The target was a bacterial Lrp/AsnC family transcriptional regulator, possibly a single domain of it.

Target sequence: MYDNLDLQILELLQENARMPNAEIARRVGLAPSAVFQRIRKLEQNGVLRGYHADVCPVALGQGLLAFVLIRTSEGARARETAEMLASIPEVLEVHRVVGDDCFFLKVRVRDTDALGELLDDKIQPLPPVASTRTTIVLSTAKDARPSVTSTLLRLAREEDEPAADQAS

Starting nanobody, numbered sequentially along the chain: EVQLVESGGGLVQAGGSLRLSCAASGFTDSRYSMYWYRQAPGKEREWVAAILIDGTIYYADSVKGRFTISRDNSKNTVYLQMNSLKPEDTAVYYCNVRYIRGFSNFERYWGQGTQVTVSS

Here is the predicted structure of the unmutated complex.
Amino acid sequence: MYDNLDLQILELLQENARMPNAEIARRVGLAPSAVFQRIRKLEQNGVLRGYHADVCPVALGQGLLAFVLIRTSEGARARETAEMLASIPEVLEVHRVVGDDCFFLKVRVRDTDALGELLDDKIQPLPPVASTRTTIVLSTAKDARPSVTSTLLRLAREEDEPAADQAS
Amino acid sequence: EVQLVESGGGLVQAGGSLRLSCAASGFTDSRYSMYWYRQAPGKEREWVAAILIDGTIYYADSVKGRFTISRDNSKNTVYLQMNSLKPEDTAVYYCNVRYIRGFSNFERYWGQGTQVTVSS
Repeated sequence: MYDNLDLQILELLQENARMPNAEIARRVGLAPSAVFQRIRKLEQNGVLRGYHADVCPVALGQGLLAFVLIRTSEGARARETAEMLASIPEVLEVHRVVGDDCFFLKVRVRDTDALGELLDDKIQPLPPVASTRTTIVLSTAKDARPSVTSTLLRLAREEDEPAADQAS
Repeated sequence: EVQLVESGGGLVQAGGSLRLSCAASGFTDSRYSMYWYRQAPGKEREWVAAILIDGTIYYADSVKGRFTISRDNSKNTVYLQMNSLKPEDTAVYYCNVRYIRGFSNFERYWGQGTQVTVSS
């Protein structure tokens, strides 16, 4: 599990995953060895799932961001459909969404010609795909990871609520 | 005029094999994907196998390891080799083609179907 010091460590790592243990220790008021042990425990427990570089999409030739809504045909099975969509390299996220057995995809390509090729050659030919609707993104104002701060605020509110049902 | 002609259906005992064929004619080029679907009595039509323009192949989970799709572009023909057949494979099998020319501009063609019956 984790405590408030663990959450503070996670916040710092989300800001800069390369922050030295000594700097983390200074900011949270622990010895560097204690920070190291807490991080290892968070990794072992699966709370801290890994570290990744955040690479500029434009530099990779992936500057066009689009979302694709997939409507499935009769007889389509969700697991099989998700696996087909997830196998496509340009598809970054595959979400099954509520409604008419739809999937919502995040895709990145270089430009609109590449988007057309992705749709025509890789997505629309898939057996369970009946139709697609595509929205090209003009700009992204926020692209955040799960918020440790939001969790801390929610837990503080829950601690302030009455525990009447538990007392009985 | 586009035509899809299935053949190779029939009656076979469980554990047996059949090979279905679908000959496509009337297309101006070979830029299309080919599919097999099936429909059992009282059930919705379901896809079985697909071979895309680029040669990528997909199978439904229910037939993986037993069925093999292949394509002969020189004859515009798709095949479905069905091995280790089970009674639950009993259905009308349909050939389908998706011909795609550009953004969301595609045509879908169906064959008449061929009956496959697997006896226990």

All structures and binding outcomes described here were computed, and none was measured experimentally.

## Variant 1: R98→F

The binder's R98, in CDR3, hydrogen-bonded to the backbone of target loop residues Q124, L126 and P127. According to the prediction, R98→F made the binder worse at holding the target. No reliable pose emerged, probably because phenylalanine cannot donate hydrogen bonds to the loop's carbonyls. The starting design remained the running best.

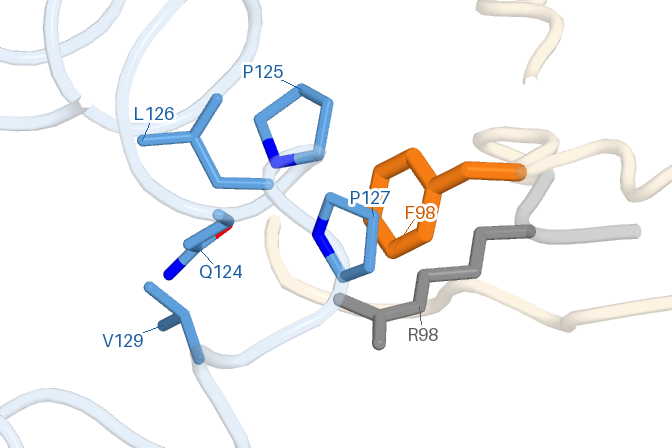
R98→F beside target residues Q124–P127 and V129, with the old side chain gray, the new one orange and the target's residues blue. In every panel, a dashed line is a polar contact in that particular model; the description keeps to bonds found in a majority of the models.

## Variant 2: R98→Y + S104→T

The loop-binding R98 was replaced together with CDR3's S104, which grazed target D120 and Q124. For this variant, binding was expected to be weaker than the running best's, and the pair was dropped. The complex could not be modelled with confidence. Tyrosine's hydroxyl may be a poor substitute for arginine's charged tip, although threonine could also have contributed.

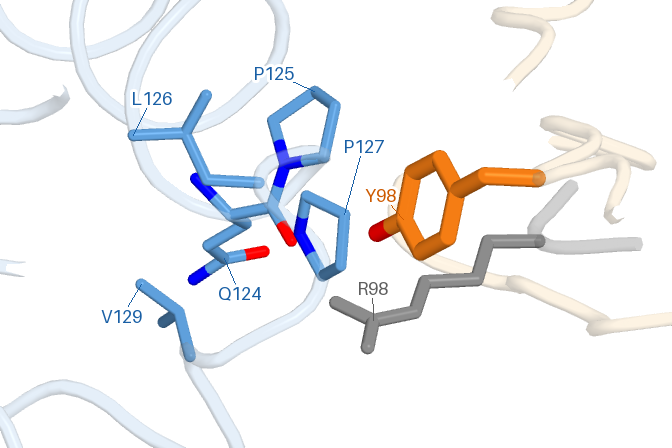
R98→Y beside target residues Q124–P127 and V129.

## Variant 3: R98→K + F103→W

R98 again gave way, now alongside CDR3's F103, which rested on target G116 and hydrogen-bonded through its backbone to D120. Introducing R98→K + F103→W raised the predicted affinity, and this variant became the running best. K98 bonded to both the backbone and side chain of target Q124, while W103 kept the D120 bond. Lysine preserved a long, positive donor, but these contacts did not reveal which mutation brought the gain.

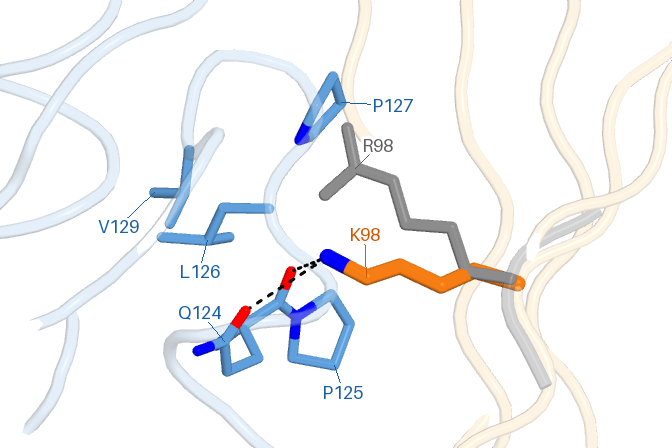
R98→K beside target residues Q124–P127 and V129.

## Variant 4: K98→L + W103→N

The binder's K98 was bonded to target Q124, and its W103 to D120. K98→L + W103→N was predicted to be highly unfavorable for binding and was discarded. No dependable pose was found. Leucine removed a charged donor and asparagine a broad aromatic surface, and either loss could have been responsible.

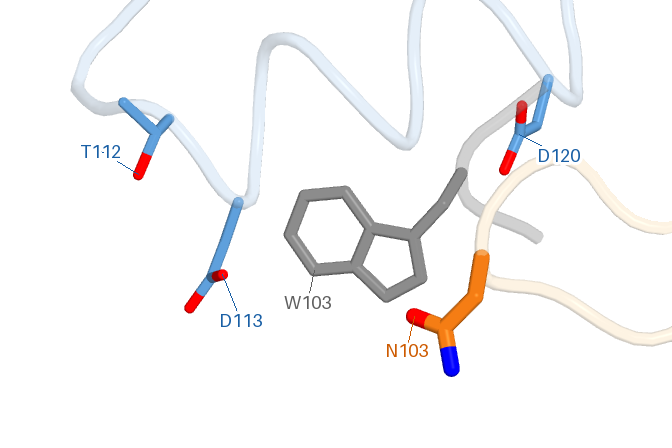
W103→N near target residues T112, D113 and D120.

## Variant 5: L52→Y + K98→N

In the binder's CDR2, L52 lay against target P125, while K98 held neighboring Q124. According to the prediction, L52→Y + K98→N left the binder far worse at holding the target, so neither was retained. Its placement became uncertain. Asparagine can donate hydrogen bonds but lacks lysine's reach and charge, a plausible cause that could not be separated from tyrosine's added bulk.

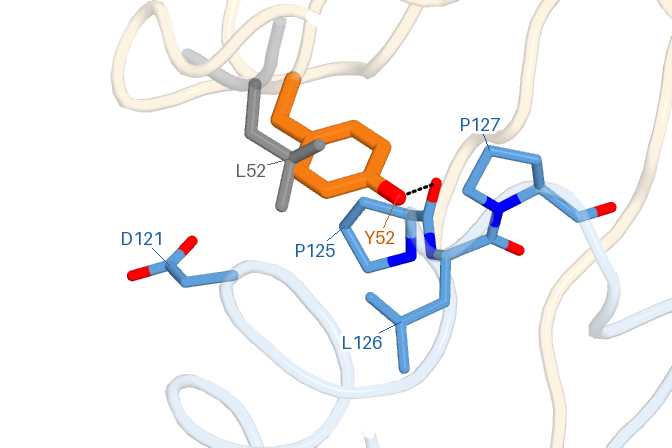
L52→Y near target residues D121 and P125–P127.

## Variant 6: S33→D

The binder's S33, in CDR1, only brushed target P125. For the S33→D variant, binding was expected to be much weaker than the running best's, and serine stayed. No convincing complex was obtained. A carboxylate beside the nonpolar proline ring may have given up water without finding a partner.

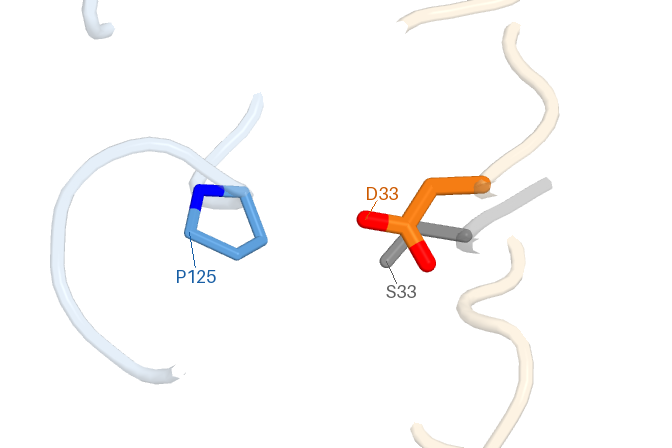
S33→D beside target residue P125.

## Variant 7: Y35→W + K98→D

The binder's Y35, in CDR1, hydrogen-bonded to the backbone of target P125 and packed against P125 and P127; K98 bonded to Q124. Introducing Y35→W + K98→D sharply lowered the predicted affinity, and the variant was rejected. It had no trustworthy pose. Aspartate would present negative charge to backbone carbonyls, and tryptophan might crowd the prolines, so both were suspect.

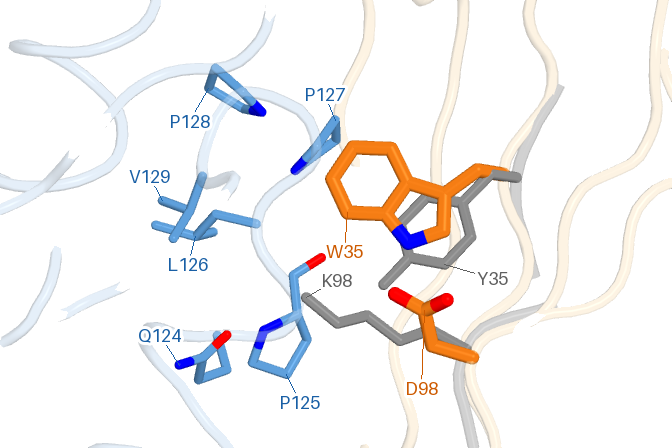
Y35→W + K98→D laid onto the earlier design's pose, beside target residues Q124–V129.

## Variant 8: S104→G

In the running best, S104 hydrogen-bonded through its backbone to target D120. S104→G was predicted to be strongly favorable for binding and was carried forward. Glycine kept that bond, and contacts appeared elsewhere: the binder's Y37 and K98 bonded to the backbone of target P127 and L126, respectively, and its Y58 packed on P127. Removing the side chain probably gave CDR3 the room or flexibility to let the whole binder settle more closely.

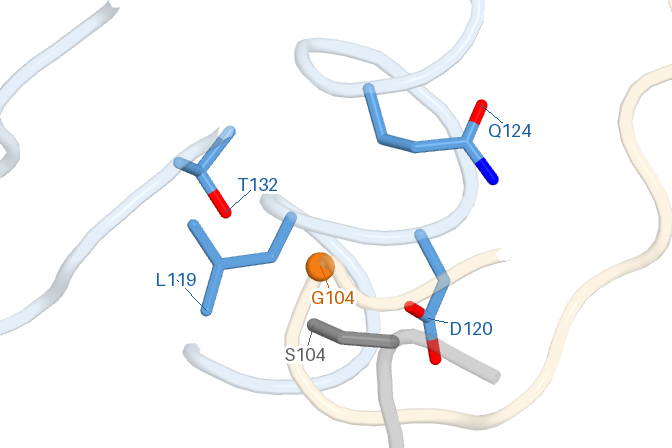
S104→G near target residues L119, D120, Q124 and T132.

## Variant 9: S33→P

The binder's S33 still made only glancing contact with target P125. According to the prediction, S33→P made the binder worse at holding the target, and it was set aside. Proline packed on P125, but the binder's G104 lost its bond to target D120. As with aspartate, a change at this tight spot may have disturbed the wider fit, here outweighing a local gain.

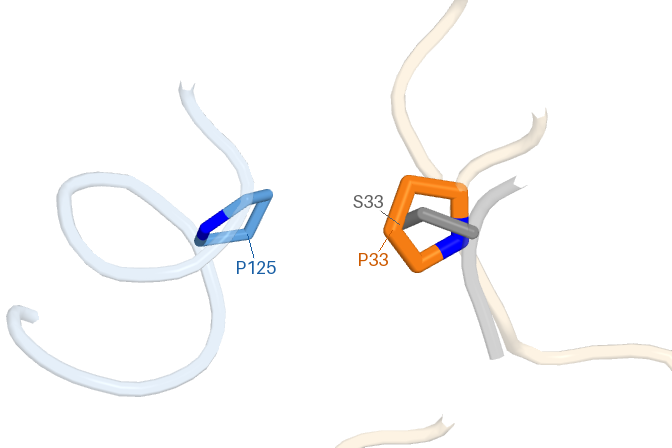
S33→P beside target residue P125.

## Variant 10: Y35→A + L52→Y

The binder's Y35 bonded to the backbone of target P125 and packed on P127, while its L52 rested on P125. For this variant, binding was expected to be weaker than the running best's, which therefore stood. A35 made no lasting contact, whereas Y52 packed against target P125 and L126. The extra packing apparently failed to replace what Y35 had supplied, though neither mutation was tested alone.

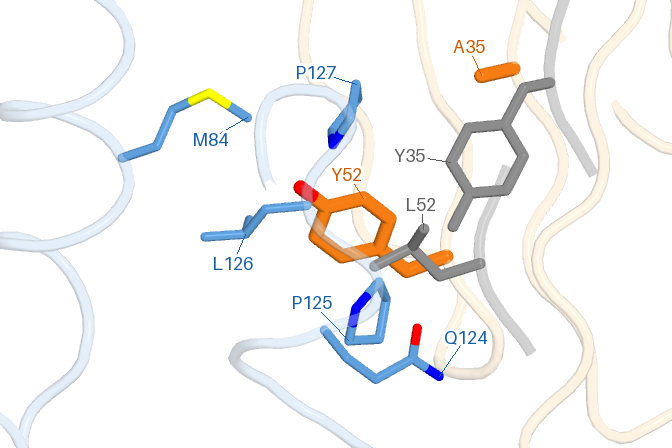
Y35→A + L52→Y near target residues M84 and Q124–P127.

## Variant 11: Y35→W

Y35, with its bond to target P125 and packing on P127, was next changed alone. Introducing Y35→W greatly lowered the predicted affinity, so tyrosine was kept. No pose could be assigned confidently, even with the binder's K98 intact. Together with the alanine variant, this suggested that the site required tyrosine's particular size and hydroxyl placement.

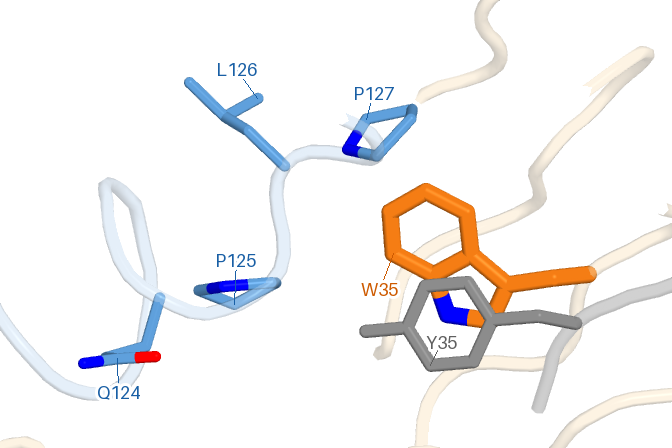
Y35→W beside target residues Q124–P127.

## Variant 12: L52→K + I100→P

The binder's L52 packed on target P125, and I100, in CDR3, on D120. L52→K + I100→P was predicted to be roughly neutral for binding, leaving the running best unchanged. K52 retained the P125 contact and bonded to the backbone of target D121, while P100 merely skimmed Q124. Elsewhere, K98 gained packing on target Q124 and W103 lost packing on G116. The gains and losses may have cancelled.

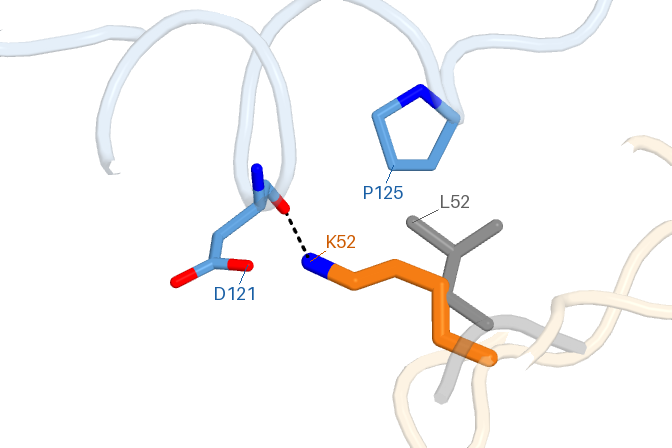
L52→K beside target residues D121 and P125.

## Variant 13: L52→T + I100→P

The same binder residues, L52 against target P125 and I100 against D120, were changed again. According to the prediction, L52→T + I100→P made the binder better at holding the target, and it became the running best. T52 and P100 maintained both contacts, although the binder's Y37 lost its bond to target P127 and its E44 no longer packed on E74.

Comparison with the preceding variant showed that threonine suited position 52 better than lysine when P100 was present, perhaps because its compact side chain let the proline sit against D120. Proline may also have stiffened CDR3, but its own contribution was not isolated.

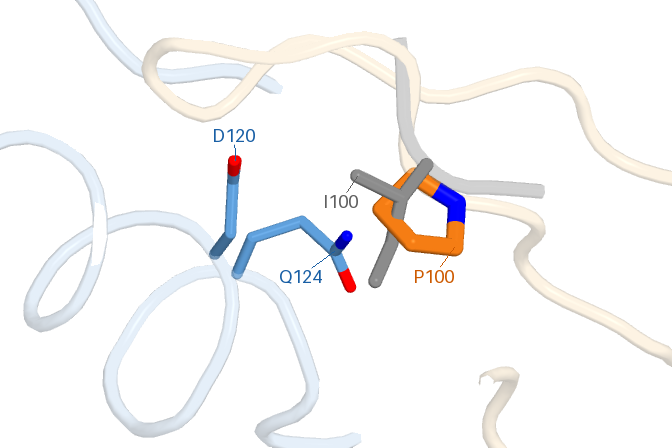
I100→P beside target residues D120 and Q124.

## Variant 14: T56→K + K98→R

The binder's T56, in CDR2, had no persistent target contact. Its K98 now bonded to the backbone of target Q124, L126 and V129 and packed on Q124. For this variant, binding was expected to be on par with the running best's, and it was not adopted. K56 only grazed target S87, while R98 kept the backbone bonds and added one to P127. Either long, positive side chain seemed able to serve this loop.

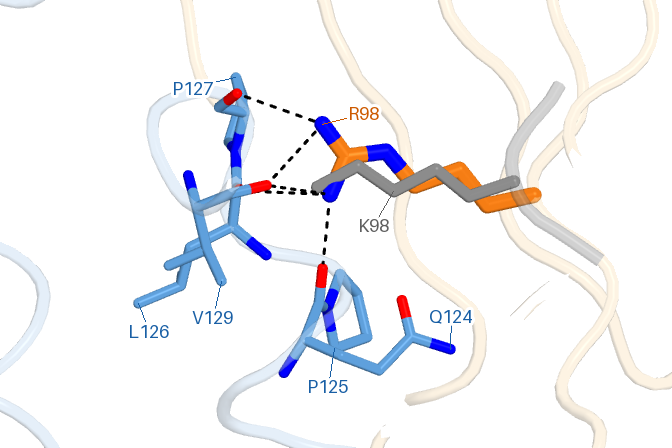
K98→R beside target residues Q124–P127 and V129.

## Variant 15: Y58→F + G102→D

The binder's Y58, in CDR2, packed on target M84, L126 and P127, and G102, in CDR3, lightly touched D120. Introducing Y58→F + G102→D lowered the predicted affinity, and the pair was discarded. Both positions kept their contacts. The binder's Y37 and E44 regained theirs with target P127 and E74, but its P100 lost packing on D120. Repulsion between the new aspartate and D120 was a plausible cause, although the missing tyrosine hydroxyl could not be excluded.

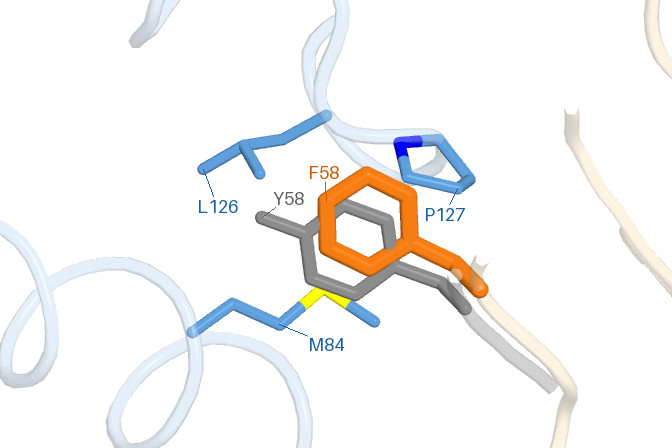
Y58→F beside target residues M84, L126 and P127.

## Variant 16: D29→S + K98→R

The binder's D29, in CDR1, made no stable target contact, whereas K98 gripped target Q124, L126 and V129. D29→S + K98→R was predicted to be about neutral for binding, so the running best stayed. S29 remained unengaged, and R98 again added a backbone bond to target P127. Lysine and arginine thus appeared interchangeable here, hinting that W103 had mattered more in variant 3.

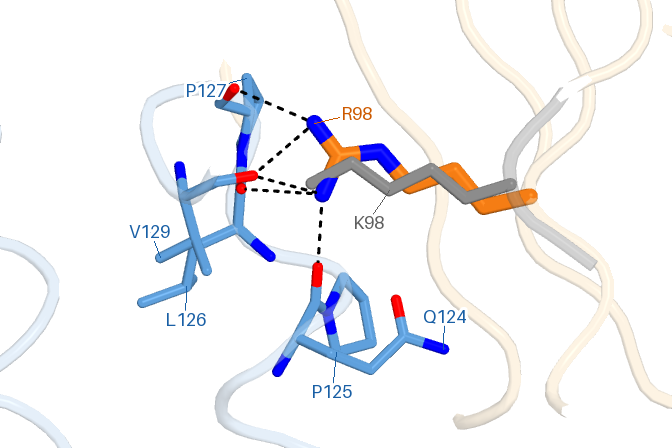
K98→R alongside target residues Q124–P127 and V129.

## Variant 17: G104→T + R108→T

Within CDR3, G104 bonded through its backbone to target D120, and R108 just reached V129. According to the prediction, G104→T + R108→T made the binder much worse at holding the target, and both were rejected. The pose was no longer reliable. A branched side chain probably undid the close fit that glycine allowed, though losing arginine may have added to the effect.

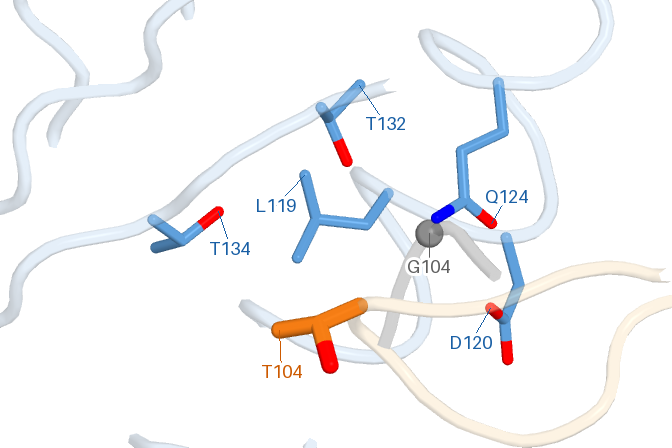
G104→T near target residues L119, D120, Q124, T132 and T134.

## Variant 18: P100→T + G104→P

Both binder residues engaged target D120, P100 by packing and G104 through a backbone hydrogen bond. For this variant, binding was expected to be far weaker than the running best's, and it was not kept. No credible pose resulted. Proline at 104 lacks a backbone NH and restricts the chain, while threonine at 100 may have loosened the loop; their effects could not be separated.

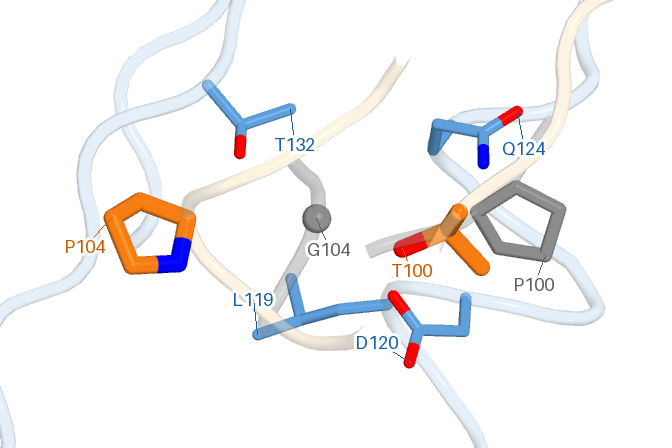
P100→T + G104→P laid onto the earlier design's pose, near target residues L119, D120, Q124 and T132.

## The final design and the target's preferences

The best design overall was variant 13, carrying L52→T + R98→K + I100→P + F103→W + S104→G. It was predicted to bind far better than the starting nanobody, with moderate confidence in the modelled interface.

Final sequence: EVQLVESGGGLVQAGGSLRLSCAASGFTDSRYSMYWYRQAPGKEREWVAAITIDGTIYYADSVKGRFTISRDNSKNTVYLQMNSLKPEDTAVYYCNVKYPRGWGNFERYWGQGTQVTVSS

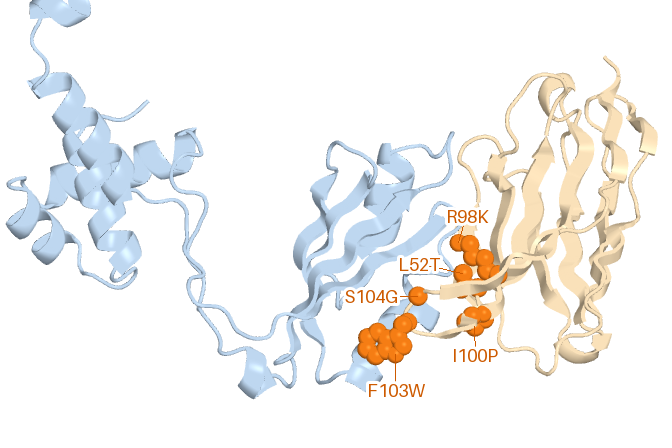
The final complex, with the target pale blue, the binder pale orange and side chains that differ from the start shown as orange spheres.

The predictions favored a binder that gripped the target's Q124–V129 loop both through its backbone and against its prolines. This called for lysine or arginine at binder position 98 and tyrosine at 35. The binder's W47, A50 and Y58 supplied packing around target P127, with W47 and Y58 also reaching M84. Compact threonine at 52 suited target P125, at least in combination with P100.

The target's helical surface around D120 was best met by glycine at binder position 104, the clearest single improvement, accompanied by P100 and a large aromatic residue at 103. In the final model, W103 lay against target T112, L115, L119 and I136, and both W103 and G104 made backbone bonds to D120. The binder's F106 packed on target Q124 and A130, and its R31 formed a salt bridge with D121, though neither was varied.

The predictions weighed against uncharged or acidic residues at binder position 98, replacing Y35, and aspartate or proline at 33. On the evidence of paired mutations, they also disfavored threonine or proline at 104 and an acidic residue at 102, beside target D120. Added contacts alone did not ensure stronger predicted binding; the favored designs preserved the hold on both the loop and the adjoining helix.